The starting design is an antibody Fv modelled against a bacterial transcriptional regulator of the PadR family, where it sits on a mostly helical surface.

Target sequence: MAEAISTQLKKGVLDLCVLALLDQGDNYAYEIAGALAQAVDMGEGTIYPLMRRLQQDGYVSTYLQESPSGPPRKYYRITPAGQASLSQQKQEWRQFSGAVSRLLGGNDEQV

Starting design: VH: QVQLVQSGAEVKKPGASVKVSCKAFGYTFTSSYMHWVRQAPGQGLEWVGWIFPVTGGTNYAQKFQGRVTMTRDTSISTAYMELSRLRSDDTAVYYCARLNLFDDSFDIWGQGTMVTVSS VL: DIQMTQSPSSVSASVGDRVTIACRASESFSEYLNWYQQRPGKAPQLLIYAASKLQSGVPSRFSGSGSGTDFTLTINSLQPEDFATYYCQQRYGSTYTFGGGTKLEIK

Modelled complex:
């Protein structure tokens, strides 16, 4: 069921998920949206405002990459500030999700 | 019910190529990176590289650069690793493994594919 | 380049013993160190992630600790099914590194 997770719950983790993907390798927005759509039922209309906010906050930067057969693609790269934020958010998420699981009898895991 | 199922054992001669497959079940194939790890008989685990199924983008350990090619077919949730110009010291079990993005762990492993390189 | 050193390379122990296995990274890059158990003839399985968190289904006799460059895996009260090889692993940049392994054998 693609509609199981509310938008408010997703807001708490979307920054974390995007930064975690970019920490593994640079990507452009459609690739990030594709991964998130599969994992947390995120529509493509949500990704661009989120990426703009992350860039404005200094957590990601952009560059153009030449394509052999098409127009250059705009890629996103996590910045050092983004990596620091990611590390902190992972730690906070582990604390929060652990506490919620204990209160609810250990049945829920968040991504 | 989450699992990775790999292709069967292969016997090859030096100089040949081998292509190993890894099919994902029970989770969304495009939601994370797929890694390949090998293990020579009696030896430890050695990281080969990763592919990101959404893009086909790859990153290989320097040792394998130029000899390994990782690809995927998202329509059948399958990753591939091809190793060329095989040598006897490429004899190993080759594993695929799914990356957990939160902790950089490999939380699901394939059963392994034995590749034997002998004349 | 990160190198991961495990010690000891092998250890003999009896059922009921407490065993400690060490893993040292050549530099501190990530706080996330992961441990795997590999039984003979089987694929590795995730045992501990993020240095100290038990993977689902892993018995509480397993524990992990450490930070920076020095990490340990402890098995309290060994069981027959615990005789296996154990590997640590970390990410460095875009690459991944395993320790050399520690074989735990029955005495």
């Amino acid at each position: 069921m693609a509609e199981a997770i509310s938008t408010q719950l997703k807001k708490g983790v979307l920054d974390l998920c995007v930064l975690a993907l970019l920490d593994q390798g640079d990507n452009y927005a459609y690739e990030i949206a594709g991964a998130l759509a599969q994992a947390v039922d995120m529509g493509e209309g949500t990704i661009y405002p989120l990426m703009r906010r992350l860039q404005q906050d200094g957590y990601v930067s952009t560059y153009l990459q030449e394509s052999p057969s098409g127009p250059p693609r705009k890629y996103y790269r996590i910045t050092p500030a983004g990596q620091a934020s990611l590390s902190q958010q992972k730690q906070e998420w582990r604390q929060f999700s652990g506490a919620v699981s204990r209160l609810l009898g250990g049945n829920d895991e968040q991504v | 019910q989450v699992q990775l199922v790999q292709s069967g054992a292969e016997v090859k001669k030096p100089g040949a190529s081998v292509k190993v497959s890894c099919k994902a079940f029970g989770y969304t194939f495009t939601s994370s990176y797929m890694h390949w790890v090998r293990q020579a008989p009696g030896q430890g685990l050695e990281w080969v590289g990763w592919i990101f199924p959404v893009t086909g983008g790859t990153n290989y350990a320097q040792k394998f650069q130029g000899r390994v090619t990782m690809t995927r077919d998202t329509s059948i949730s399958t990753a591939y690793m091809e190793l060329s110009r095989l040598r006897s010291d490429d004899t190993a079990v080759y594993y695929c493994a799914r990356l957990n993005l939160f902790d950089d762990s490999f939380d699901i492993w394939g059963q392994g594919t034995m590749v034997t390189v002998s004349s | 380049d990160i190198q991961m050193t495990q010690s000891p390379s092998s250890v003999s122990a009896s059922v009921g013993d407490r065993v400690t296995i060490a893993c040292r990274a050549s530099e501190s890059f990530s706080e996330y160190l992961n441990w795997y158990q590999q039984r003979p003839g089987k694929a590795p399985q995730l045992l501990i992630y993020a240095a100290s968190k038990l993977q689902s289904g892993v018995p509480s006799r397993f524990s992990g600790s450490g930070s920076g460059t020095d990490f340990t895996l402890t098995i309290n009260s060994l069981q027959p099914e615990d005789f296996a090889t154990y590997y640590c692993q970390q990410r460095y940049g875009s690459t991944y590194t395993f320790g050399g392994g520690t074989k735990l054998e029955i005495k």

Structures and outcomes alike are computed rather than measured, so read every effect on binding as a prediction. Numbering is sequential along each chain, and binder residues are marked heavy or light.

In CDR-H1, heavy T28 rests against target Q38 and heavy Y33 against target Q24. In CDR-H2, heavy F52, V54 and T55 together cover target L21, N27, E31 and A35. CDR-H3 meets target Q24 through heavy L99, L101 and D104, while backbone hydrogen bonds link heavy L101 and F102 with target K90. Light E31 and Y32 reach the target helix bearing S87, K90 and R94, light R91 pairs with target D23, and light Y96 hydrogen-bonds to target Q24.

Each variant is made from, and compared with, the best design so far, called the incumbent.

## Variant 1: heavy G57K

Heavy G57K, in CDR-H2, ranks about level with the starting design, which remains the incumbent. The glycine has no consistent contact with the target. Lysine adds length and a positive charge, but this variant cannot be placed reliably, so what the new side chain does is unknown.

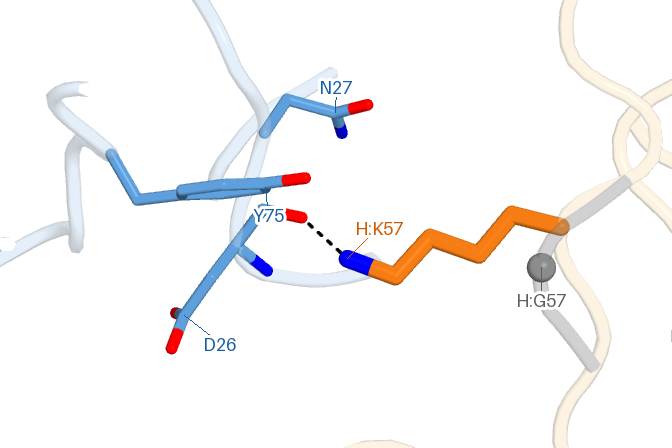
Heavy G57K with target D26, N27 and Y75; close-ups show the old side chain in gray, the new one in orange and target residues in blue. Throughout, dashed lines are the polar contacts of just the one model drawn; some don't hold up in repeat predictions, and the text doesn't count them.

## Variant 2: light R91K

Light R91K is predicted to stabilize the complex and is carried forward. The CDR-L3 arginine forms a salt bridge with target D23. Lysine keeps that bridge, lies against the aspartate and hydrogen-bonds to its backbone, suggesting that the compact amine fits here better than a broad guanidinium group. The gain comes although heavy T28, F52 and V54 lose some packing and heavy D104 now sits near the like charge of target D23.

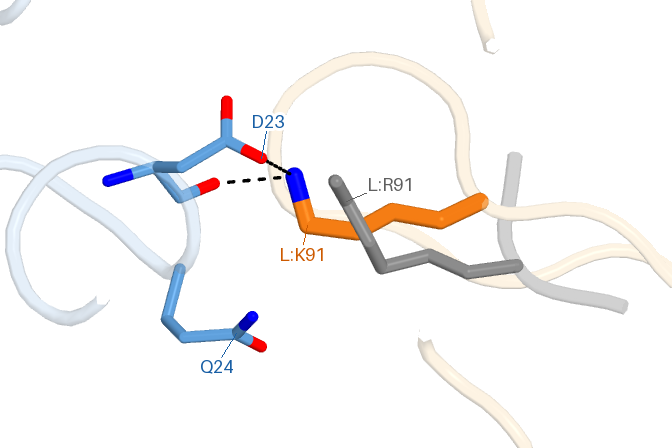
Light R91K beside target D23 and Q24.

## Variant 3: heavy V54L

Heavy V54L leaves the ranking essentially unchanged, and valine stays. Either side chain at this CDR-H2 position rests against target A35. Leucine is one carbon larger but finds no new partner, which may be why the added hydrophobic surface brings no advantage.

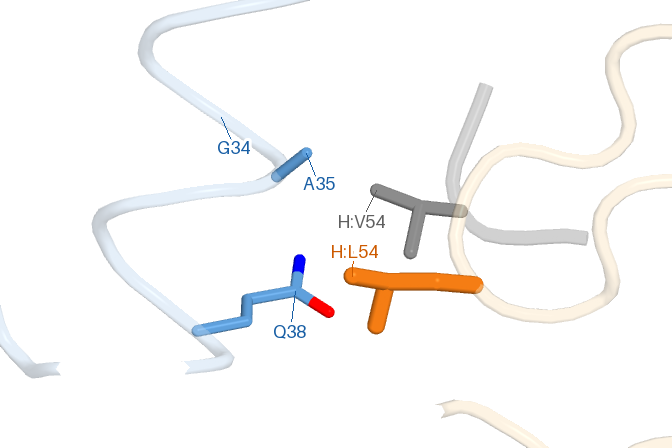
Heavy V54L with target G34, A35 and Q38.

## Variant 4: heavy D103L

With heavy D103L, in CDR-H3, the design ranks far lower, and the edit is dropped. The aspartate has no persistent target partner in the incumbent, and the variant's placement is uncertain, so contacts do not explain the loss. Replacing a charged group with a hydrophobic one might disturb the loop's shape or its longer-range attraction to the target.

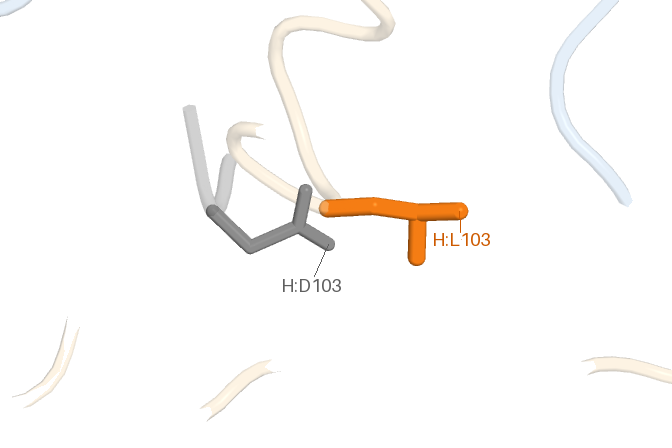
Heavy D103L laid onto the incumbent's pose, with no target residue near enough to draw.

## Variant 5: light Y96W

Light Y96W ranks alongside the incumbent and is not adopted. In CDR-L3, tyrosine hydrogen-bonds to target Q24, whereas tryptophan presses against the same residue. The larger ring may make up in surface contact what is lost with the hydroxyl.

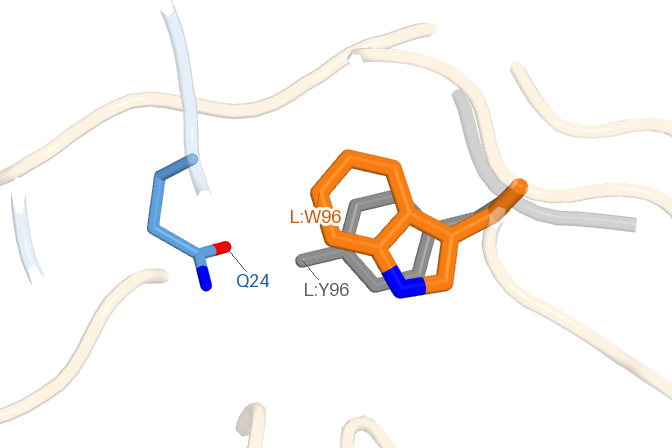
Light Y96W next to target Q24.

## Variant 6: light E31D

The CDR-L1 edit light E31D is predicted to destabilize the complex, so glutamate is retained. In the incumbent it only grazes target S87, and the aspartate variant has no dependable pose. Since the charge is unchanged, side-chain length may matter, though so faint a contact does not account for the result.

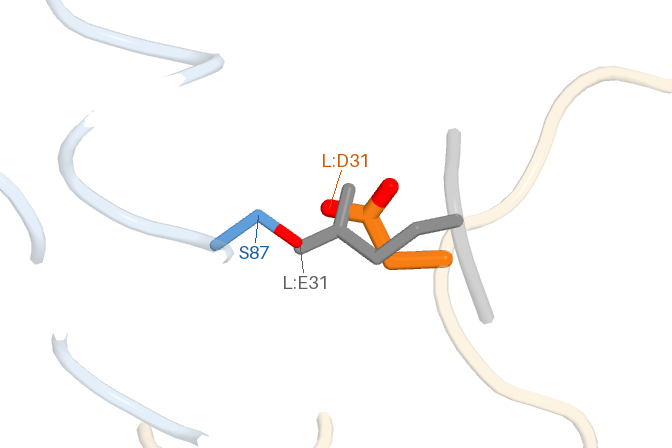
Light E31D shown with target S87.

## Variant 7: heavy T55K

Heavy T55K ranks far lower and is discarded. The CDR-H2 threonine lies against target E31, so lysine might seem a natural partner for that acid. Yet the variant settles into no reliable arrangement, leaving no evidence of a salt bridge. One possibility is that a long, charged side chain fits poorly where a short, branched one sits.

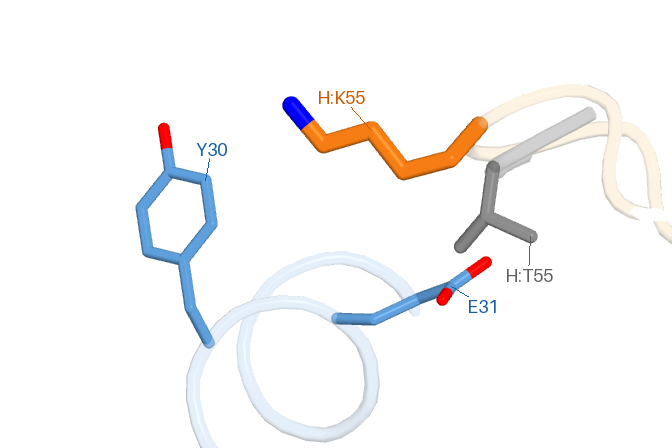
Heavy T55K with target Y30 and E31.

## Variant 8: heavy T55I

Heavy T55I ranks higher and becomes the incumbent. Isoleucine preserves threonine's contact with target E31 and extends to target A35. Both side chains branch at the beta carbon, but isoleucine offers more hydrocarbon and no hydroxyl. Taken with the lysine result, this suggests a position suited to branched, nonpolar packing, which even the carbon stem of a glutamate can support.

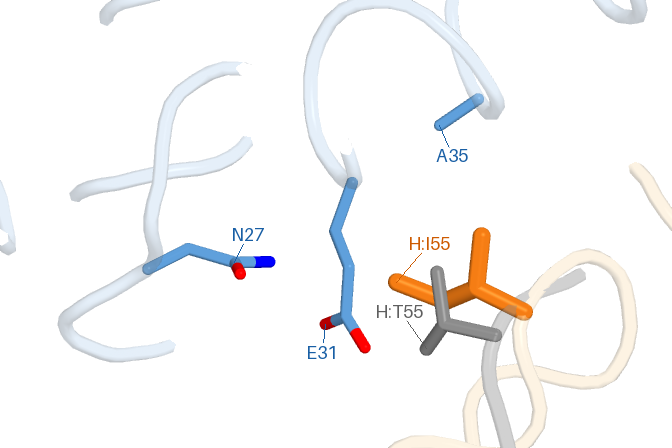
Heavy T55I among target N27, E31 and A35.

## Variant 9: heavy V54S

A lower rank follows from heavy V54S, and valine is kept. In the current incumbent, valine touches target A35 and Q38, while serine retains only the glutamine contact. Valine and leucine both reach target A35 and rank alike, so covering that alanine with a nonpolar group appears to be this position's contribution.

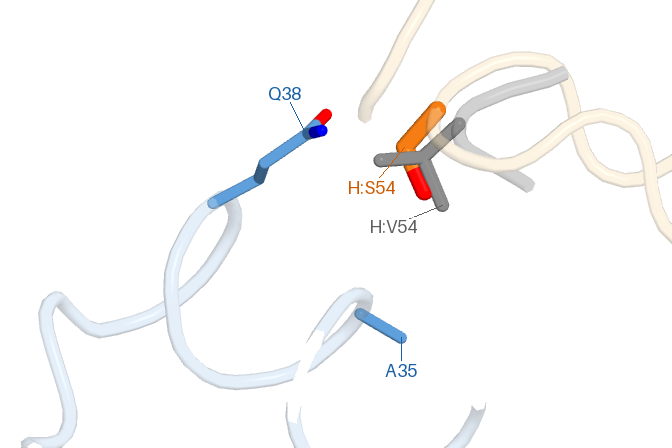
Heavy V54S beside target A35 and Q38.

## Variant 10: heavy Y33L

Heavy Y33L is predicted to destabilize the complex greatly and is set aside. The CDR-H1 tyrosine lies across target L21 and Q24. With leucine, the binder cannot be positioned with confidence. A plausible reading is that a smaller, branched side chain cannot replace the flat face of an aromatic ring here.

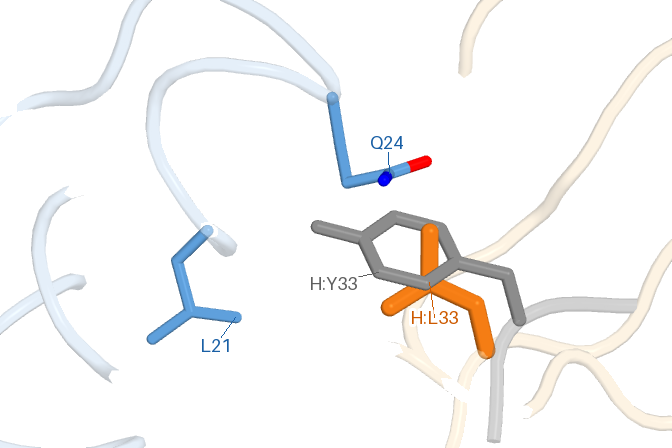
Heavy Y33L with target L21 and Q24.

## Variant 11: heavy D103E

Heavy D103E ranks lower, leaving the incumbent in place. The aspartate now forms a salt bridge with target R94, and glutamate does too. The variant even adds contact between heavy F102 and target L16, and a salt bridge between heavy D104 and target K90. The contacts therefore do not explain the drop, although a longer, more flexible side chain could cost more to hold in place.

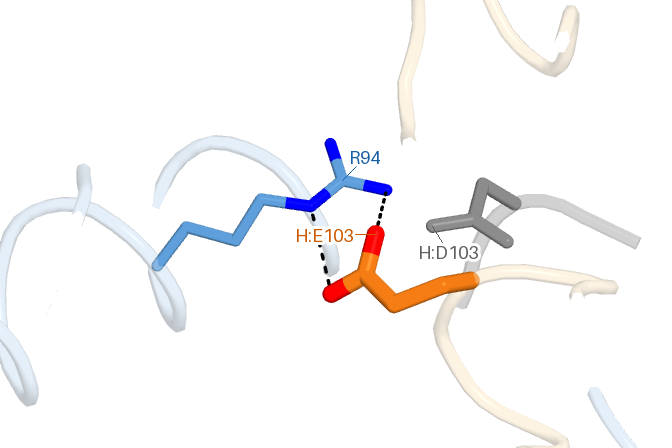
Heavy D103E next to target R94.

## Variant 12: heavy Y33W

Heavy Y33W makes little difference to predicted stability, so tyrosine remains. Tryptophan covers target L21 and Q24 as tyrosine does, though heavy W50 loses its contact with that glutamine. Set against the leucine result, this points to a need for a broad aromatic surface, which either ring system can supply.

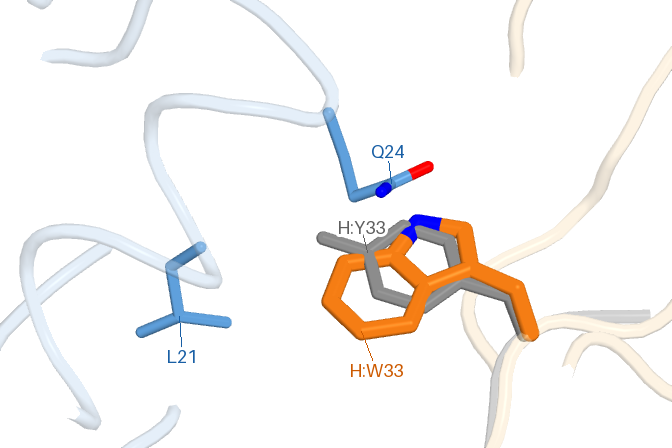
Heavy Y33W alongside target L21 and Q24.

## Variant 13: heavy G57K

Made on the present incumbent, heavy G57K ranks far higher and is carried forward. Where glycine makes no lasting contact, lysine runs along target N27 and forms a salt bridge with target E31, a role that suits its long stem and charged tip.

The same edit is neutral in variant 1, which lacks light R91K and heavy T55I. The nearby isoleucine may help position CDR-H2, but no variant separates its influence on this lysine from that of the light-chain edit. An edit's value can depend on its background.

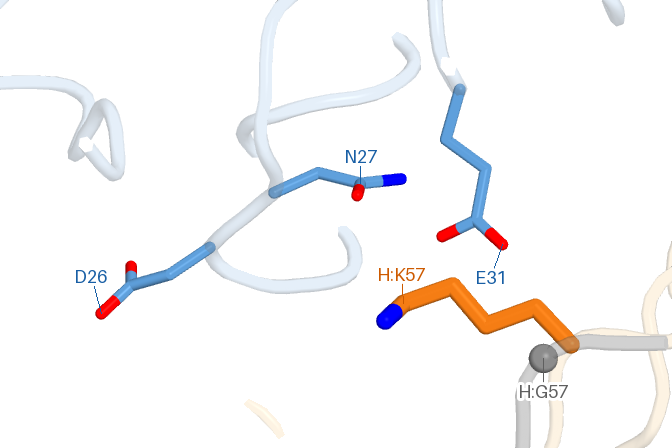
Heavy G57K with target D26, N27 and E31.

## Variant 14: heavy D104Q

The ranking holds about steady with heavy D104Q, and the edit is not kept. The CDR-H3 aspartate hydrogen-bonds to target Q24 while lying near the negative charge of target D23. Glutamine keeps the bond and removes the like-charge pairing, but light K91 loses its packing against target Q24. These effects may cancel, or the repulsion may be mild to begin with.

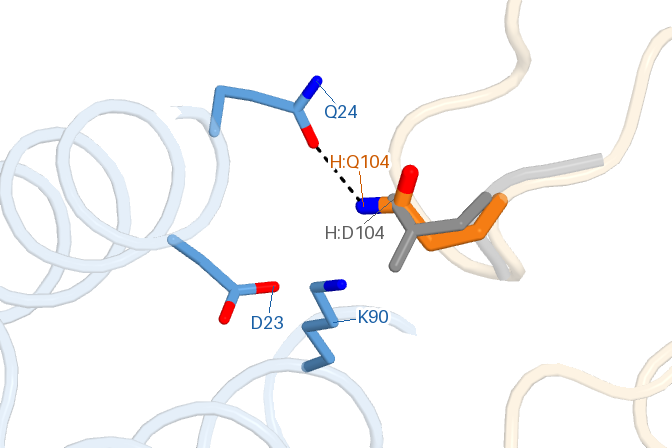
Heavy D104Q among target D23, Q24 and K90.

## Variant 15: heavy S31L

Heavy S31L is predicted to stabilize the complex, giving a new incumbent. Serine at this CDR-H1 position just brushes target A39, whereas leucine settles against it. Alanine's side chain is only a methyl group, so a longer nonpolar partner probably helps by closing the gap and shielding it from water.

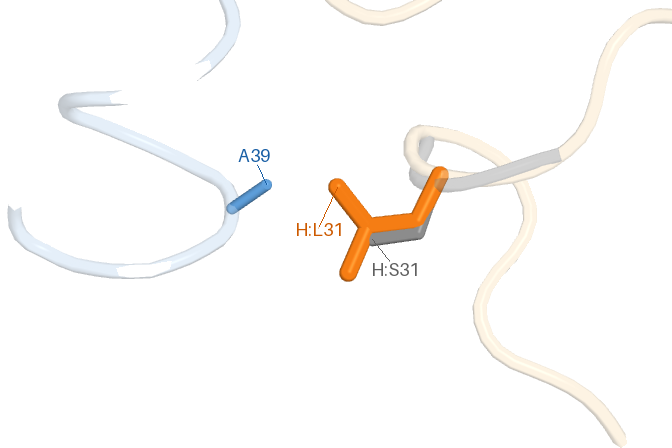
Heavy S31L beside target A39.

## Variant 16: heavy F102L

Heavy F102L ranks roughly even with the incumbent, which stands. In CDR-H3, phenylalanine lies against target K90 and R94 and has a backbone hydrogen bond with that lysine. Leucine keeps only the packing against target K90, while heavy D103 gains a salt bridge to target R94 that the current incumbent lacks. That charge pair may offset the lost contacts.

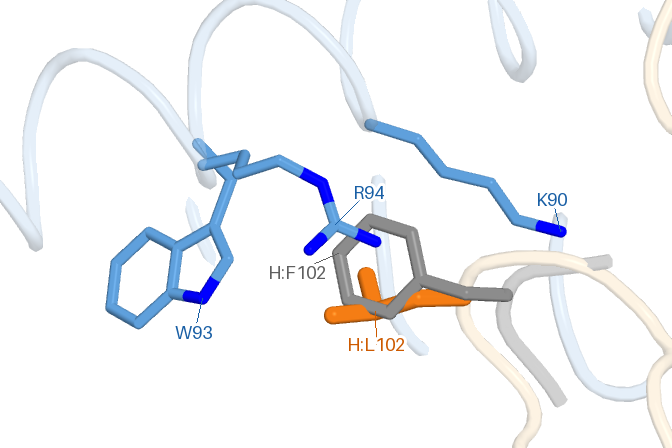
Heavy F102L with target K90, W93 and R94.

## Variant 17: light Y96F

Predicted stability is about the same after light Y96F, and tyrosine is retained. Removing the hydroxyl removes the hydrogen bond to target Q24, leaving the ring in only marginal contact. With tryptophan also tolerated, that bond seems to add little, perhaps because water can satisfy the same polar groups.

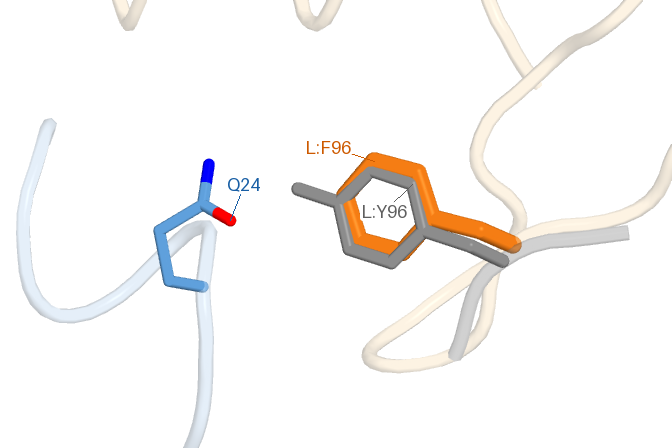
Light Y96F shown with target Q24.

## Variant 18: heavy L31W

Heavy L31W ranks lower, so leucine stays. Leucine contacts target A39, while tryptophan spreads over target A35, L36 and A39. The wider footprint does not explain the decline, though fitting the bulky ring may strain its surroundings. Across serine, leucine and tryptophan, the mid-sized nonpolar side chain fares best.

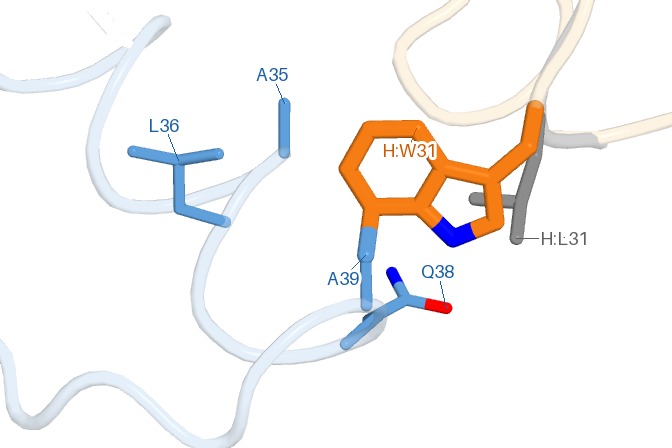
Heavy L31W with target A35, L36, Q38 and A39.

## The final design and what the target wants

The best design overall is variant 15, which combines heavy S31L/T55I/G57K with light R91K. It ranks far higher than the start, and its interface is predicted with confidence.

Final design: VH: QVQLVQSGAEVKKPGASVKVSCKAFGYTFTLSYMHWVRQAPGQGLEWVGWIFPVIGKTNYAQKFQGRVTMTRDTSISTAYMELSRLRSDDTAVYYCARLNLFDDSFDIWGQGTMVTVSS VL: DIQMTQSPSSVSASVGDRVTIACRASESFSEYLNWYQQRPGKAPQLLIYAASKLQSGVPSRFSGSGSGTDFTLTINSLQPEDFATYYCQQKYGSTYTFGGGTKLEIK

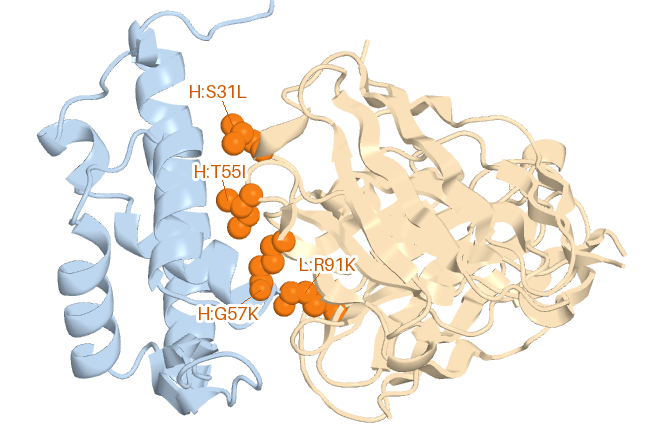
The whole final complex, with the target in pale blue, the binder in pale orange and side chains that differ from the start as orange spheres.

Around target L21 and Q24, the predictions favor a largely aromatic cover, supplied by heavy Y33, W50, F52 and L101. Heavy position 33 accepts tyrosine or tryptophan but fares badly with leucine. Beside this patch, target D23 is better served by lysine than arginine at light position 91.

Along the target helix from E31 to A39, they favor moderately sized nonpolar side chains: leucine at heavy 31, valine or leucine at heavy 54, and isoleucine at heavy 55. A positive charge for target E31 is favored at heavy 57, at least with heavy I55 and light K91 present.

Heavy L101 and F102 link CDR-H3 to target K90 through backbone hydrogen bonds. There is some latitude in the CDR3 loops, since leucine at heavy 102, glutamine at heavy 104, and phenylalanine or tryptophan at light 96 are each about neutral.

The predictions argue against lysine at heavy 55, serine at heavy 54 and tryptophan at heavy 31. They also favor keeping heavy D103 and light E31, where even exchanging one acid for the other lowers the rank.